Changing a nanobody's interface with an endonuclease

Target, an endonuclease or one domain of it: MPDFVLIKKDGSKMYLELKGRFTASDRVKMKRIKKCYPTLDIRMVFQMGTNRITKVSKTTYMQWCAKEGILAYDCKGKPAHIPTEWLEELR

Starting nanobody: QLQLVESGGGLVQAGGSMRLSCAASGSSSGYWRGWHRQAPGKQRELVAAIYYGVTKYDDSVKGRFTISRDNTKNTVYLQMNSLKVEDTAVYYCARGLSGFGSYRYWGQGTQVTVSS

In silico complex, binder last:
């Protein structure tokens, strides 16, 4: 279940997943969601999107999502929020 | 409201180079930015896309075209080198939810014509 379901101006839904940690289990889940529901508008919101997916990887949470075709936003340690351009899509 | 404005198109000889630009009227760093093209009698096709440093290219342009982005200017670029007559098309910039599709905002297009 996504953390938030928001209604866009056109009546369709935007799903948000908020994460402090983005684990291997989370990443498997997101790949499955995108495979099973390729048109679903699901976006990630990270507390620290520059965190690495593993200790030895150079891939950040943001980079991982980009490679997988998933929109994500990095709050950069600020209180959880979404960018203004996403807000403008909502009712 | 969001506007995407292409520039840089025109006529170029085969083997030549051209750089397209696409300025967005507002912040667009939170979305995929892409270039598509449509040749006469063909469907619009993805050429290149960029999001957060990740790039994607159609196989027909790999090694010849480079997409890049300047977020401080809300602008994406398409550097086109080693141009072929087959690259002749109207080029559109777009903003979307995924590098593969779901592009909802489009520019008006700029013609690129490659002469032999």

The site centered on the target's Met62 to Glu68 helix, the following stretch through Tyr73, and a helix bearing Glu85, Trp86 and Glu89. The binder's CDR1 loop lay against Glu85, CDR2 against Ala66, and CDR3 against Asp41 and Leu71. Numbering is sequential along each chain and follows no antibody scheme. All structures and changes in binding were predicted, not measured. Each variant was compared with the template, the best design up to that point.

The first variant was S29E/G96A/L97V. Binder Ser29 and Gly96 had grazed target Glu85 and Leu71, respectively, while Leu97 rested on Asp41 and Leu71. The predicted effect on affinity was detrimental. No reliable pose emerged, so contacts could not explain the loss.

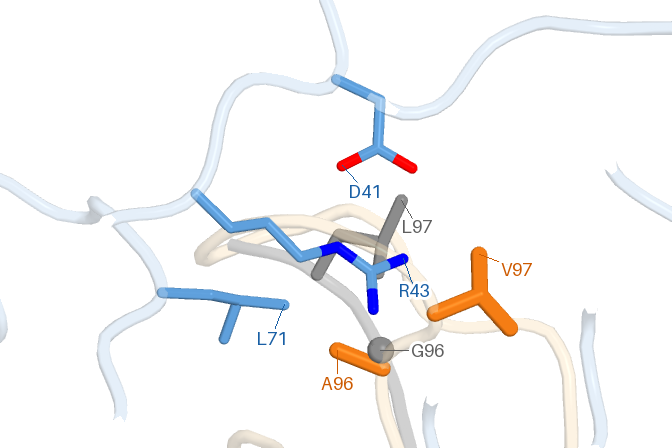
L97V and G96A are shown near target Asp41, Arg43 and Leu71, with old side chains gray, new ones orange and target residues blue. Dashes in these pictures mark polar contacts in a single prediction; the description keeps to bonds found in a majority of the models.

In G30N/W32Y/L97T, binder Gly30 had hydrogen-bonded to target Glu85 through its backbone, Trp32 had lain against Gly69, and Leu97 against Asp41 and Leu71. Versus the template, this variant was predicted to be much the stronger binder, and replaced it. Asn30 touched target Pro83 and bonded to Glu85 and Trp86, Tyr32 bonded to the backbone of Ala66 and Gly69, and Thr97 met Arg43. Binder Gly99 also gained a backbone bond to target Gly69. The added hydrogen bonds probably helped, though no single change could be credited.

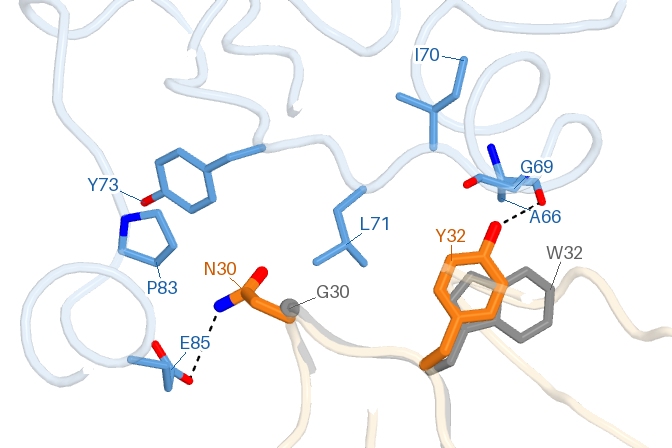
W32Y and G30N are shown with target Ala66, Gly69, Pro83 and Glu85.

S27H/Y52W/R104K changed binder Ser27, hydrogen-bonded to target Glu85; Tyr52, against Met62 and Gln63; and Arg104, salt-bridged to Asp10. As a result, computed affinity fell sharply. His27 touched Glu85 without bonding, Trp52 kept only Met62, and Lys104 had no lasting contact. Losing these polar links, along with bonds to target Gly69 and Trp86, was the likely cost.

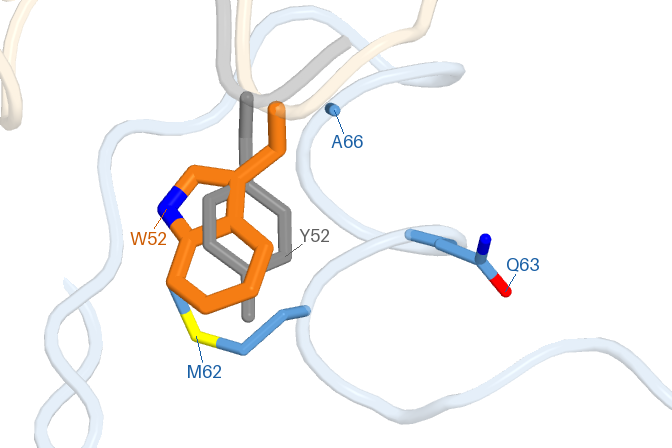
Y52W is shown with target Met62, Gln63 and Ala66.

V54Y/G99D altered binder Val54, which rested on target Ala66 and Lys67, and Gly99, bonded to Gly69. The binder's modelled hold was far weaker. Its placement was uncertain, so crowding by tyrosine or a poorly placed charge remained conjecture.

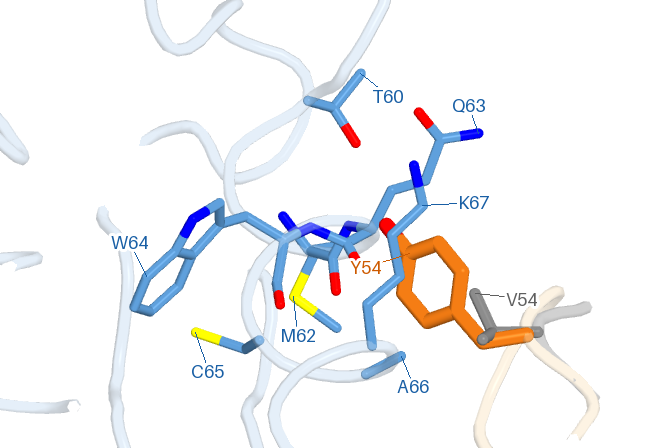
V54Y is overlaid on the earlier pose near target Gln63, Ala66 and Lys67.

Before S29D/F100P, binder Ser29 brushed target Glu85 and Phe100 lay on Gly69. The predicted binding verdict was strongly unfavorable. There was no dependable pose to show which change mattered.

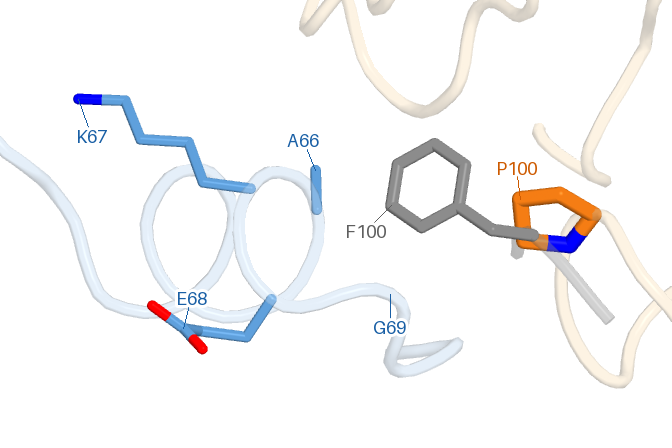
F100P is overlaid on the earlier pose near target Glu68 and Gly69.

S27Y/S29N replaced two binder serines by target Glu85, the first bonded to it and the second just touching. The expected effect on affinity was severely detrimental. Tyr27 only grazed Glu85, and Asn29 made no steady contact. Small serines may fit best around this carboxylate.

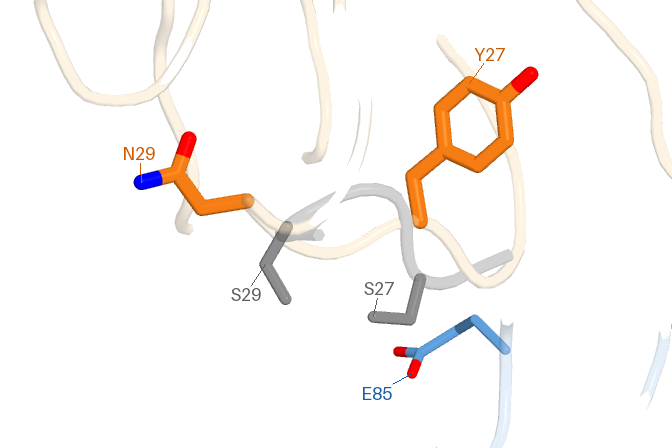
S27Y and S29N are shown with target Glu85.

K56N changed a binder lysine that had no stable target contact. The variant was predicted to bind more strongly and became the template. Asn56 had no partner either, but the backbones of binder Ser28, Ser29 and Asn30 gained hydrogen bonds to target Glu85. The benefit seemed indirect, by a route the contacts did not reveal.

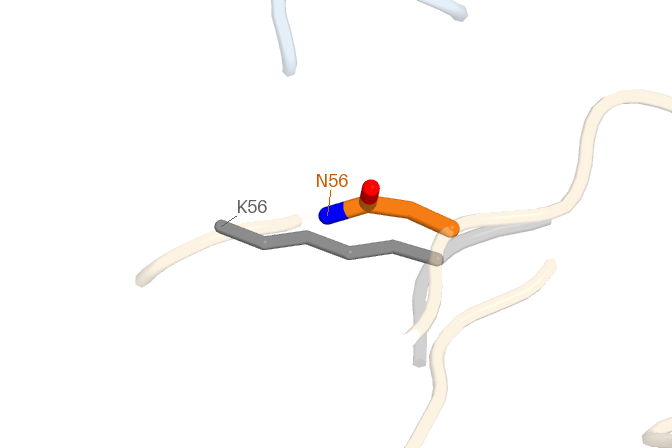
K56N is shown with no target residue close enough to draw.

G99S gave a side chain to the binder glycine bonded to target Gly69. Predicted affinity roughly held, and the template stayed. Ser99 bonded to target Asp41, Ile42 and Leu71, while binder Thr97 lost the packing it had by then on Asp41 and Leu71, and Ser98 lost a bond to Gly69. Gains and losses plausibly cancelled.

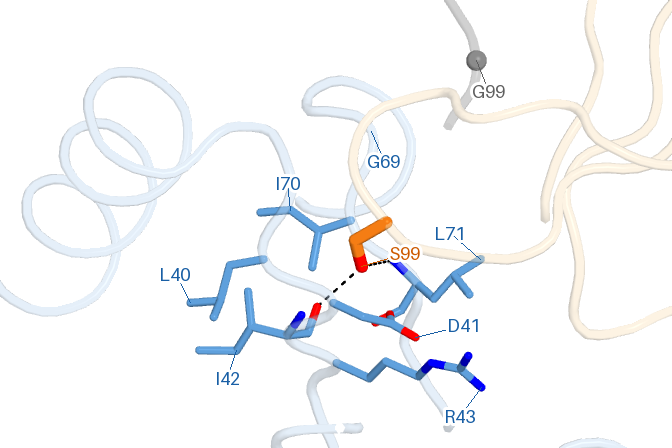
G99S is shown near target Asp41, Ile42 and Leu71, with the old binder laid onto the new pose.

In Y31N/T97Q, binder Tyr31 had packed against target Glu85, Trp86 and Glu89, hydrogen-bonding to both glutamates, while Thr97 had touched Asp41 and Leu71. The computed hold on the target was much weaker. No trustworthy pose resulted, and either change could have removed important packing.

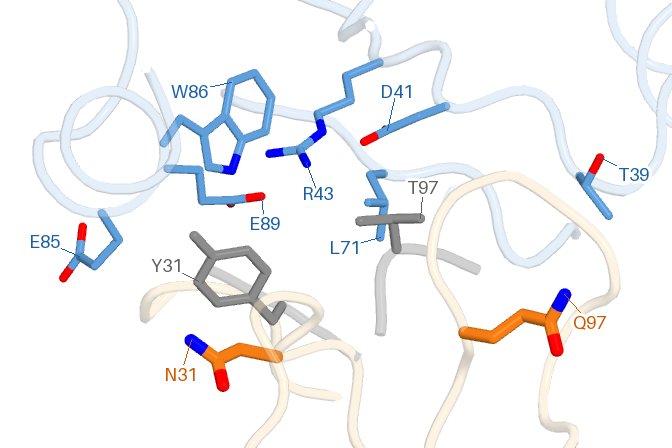
Y31N and T97Q are shown with target Asp41, Leu71, Glu85, Trp86 and Glu89.

T55P/G99S/F100L changed binder Thr55, which had no steady partner; Gly99, bonded to target Gly69; and Phe100, against Glu68 and Gly69. The verdict on predicted binding was very unfavorable. The binder could not be placed reliably, leaving the cause open.

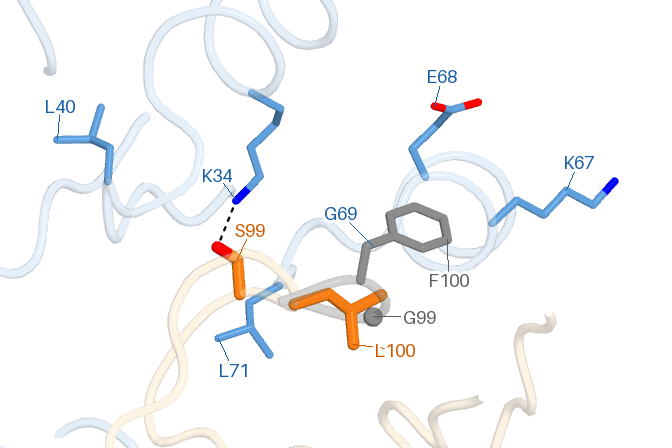
F100L and G99S are shown with target Glu68, Gly69 and Leu71.

Y31V removed the binder ring lying across target Glu85, Trp86 and Glu89. Its computed effect on affinity was highly detrimental. The pose was unresolved, but valine presumably lacked tyrosine's reach and hydrogen-bonding hydroxyl.

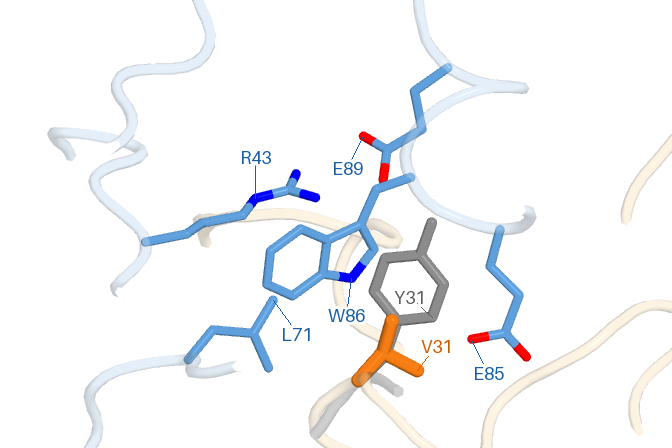
Y31V is overlaid on the earlier pose near target Glu85, Trp86 and Glu89.

Y31G took that same side chain away entirely. Versus the template, this was predicted to be a far weaker binder, again without a settled pose. Together with the asparagine and valine variants, it suggested that this position needed tyrosine's ring, its hydroxyl, or both.

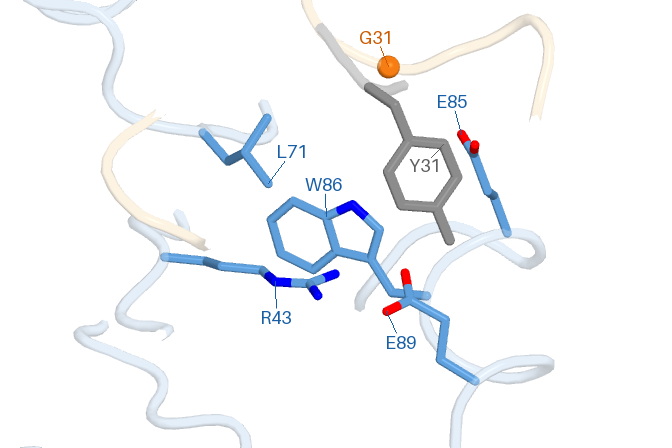
Y31G is shown with target Glu85, Trp86 and Glu89.

In Y32F/F100P, binder Tyr32 had bonded to the target backbone at Cys65, Ala66, Gly69 and Ile70, and Phe100 had touched Glu68 and Gly69. Modelled affinity was about unchanged, and the template was kept. Phe32 packed against target Gly69, Ile70 and Leu71 without those bonds, and Pro100 had no lasting contact. Ring packing may have mattered more than the hydroxyl here. Proline's tolerance also cast suspicion on S29D in the earlier pair.

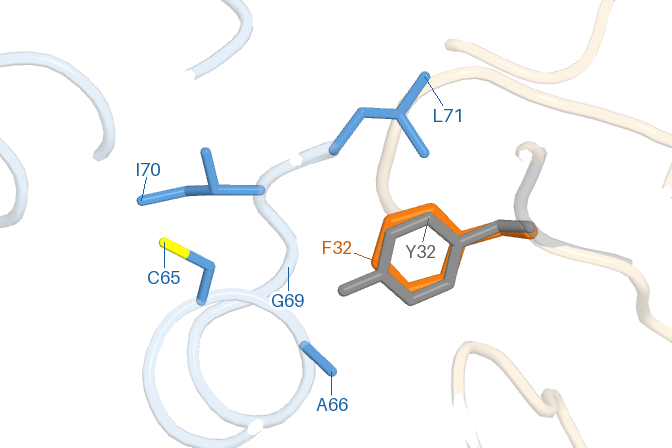
Y32F is shown with target Cys65, Ala66, Gly69, Ile70 and Leu71.

T55P/G99S changed the binder's unengaged Thr55 and its Gly99, bonded to target Gly69. The predicted hold was stronger, and this became the template. Pro55 made a backbone bond to target Lys67 and binder Val54 reached Gln63, while Ser99 only skimmed Gly69. Since G99S alone had been neutral, proline probably helped, perhaps by stiffening CDR2. The comparison also implicated F100L in the earlier triple change, although contacts did not explain why, as Phe100 lost its packing here.

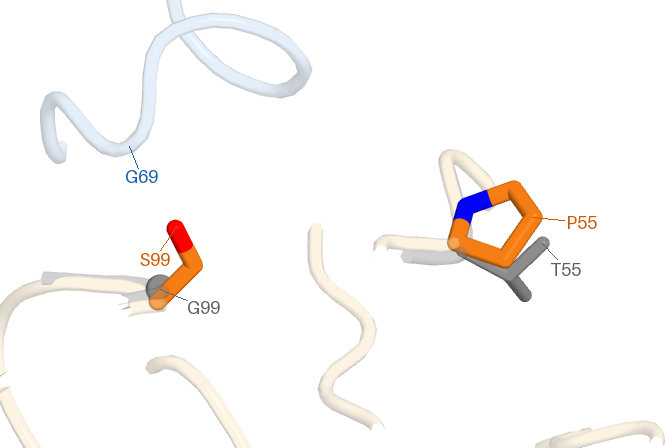
G99S and T55P are shown with target Gly69.

Before S98F/S102F, binder Ser98 bonded to the backbone of target Gly69, and Ser102 brushed Pro38 and Thr39. The computed binding verdict was strongly unfavorable. Both new rings met target Thr39, and Phe98 also touched Leu40. That packing apparently could not repay the lost bond or the added bulk.

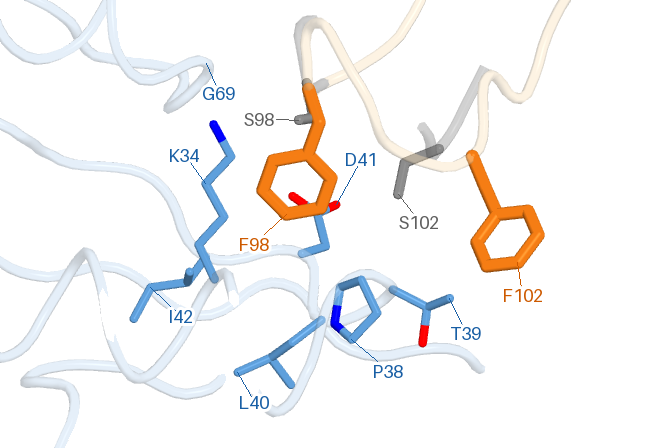
S98F and S102F are shown with target Pro38, Thr39, Leu40 and Gly69.

In N30V/P55T/N56K, binder Asn30 had nestled among target Tyr73, Pro83, Glu85 and Trp86, Pro55 had bonded to Lys67, and Asn56 had grazed Ala66 and Lys67. The expected effect on affinity was very detrimental. Val30 kept only packing on Pro83 and Glu85, Thr55 disengaged, and binder Ser28 and Ser29 lost their bonds to Glu85, though Lys56 engaged target Lys67. The weakened CDR1 network probably contributed, but two earlier gains had also been reversed.

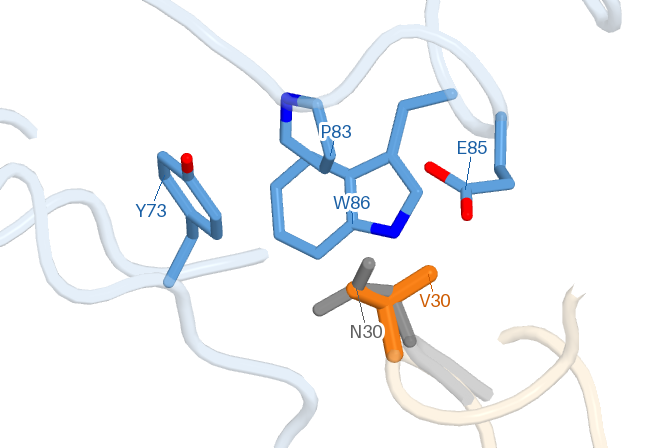
N30V is shown with target Tyr73, Pro83, Glu85 and Trp86.

The best design carried G30N/W32Y/T55P/K56N/L97T/G99S. It had a confidently modelled interface and was predicted to bind far better than the start.

Final sequence: QLQLVESGGGLVQAGGSMRLSCAASGSSSNYYRGWHRQAPGKQRELVAAIYYGVPNYDDSVKGRFTISRDNTKNTVYLQMNSLKVEDTAVYYCARGTSSFGSYRYWGQGTQVTVSS

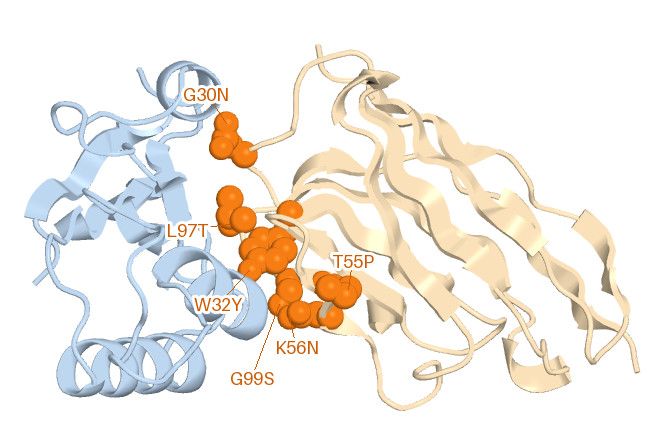
The final complex is shown with the target pale blue, the binder pale orange and side chains that differ from the start as orange spheres.

The predictions favored a binder whose CDR1 surrounded target Glu85 with hydrogen bonds, using serines at 27 to 29 and asparagine at 30. Tyrosine at 31 was the clearest single requirement, while an aromatic ring at 32 appeared sufficient against target Gly69 to Leu71. In CDR2, Tyr51, Tyr52 and Val54 covered the target helix around Ala66, helped by proline at 55 and asparagine at 56. In CDR3, the favored design had small polar residues at 97 to 99 and Arg104 paired with target Asp10. The predictions argued against shrinking binder Tyr31 or placing leucine at 100 and, less certainly because changes came together, against acids at 29 or 99 and bulky rings at 27, 54, 98 or 102.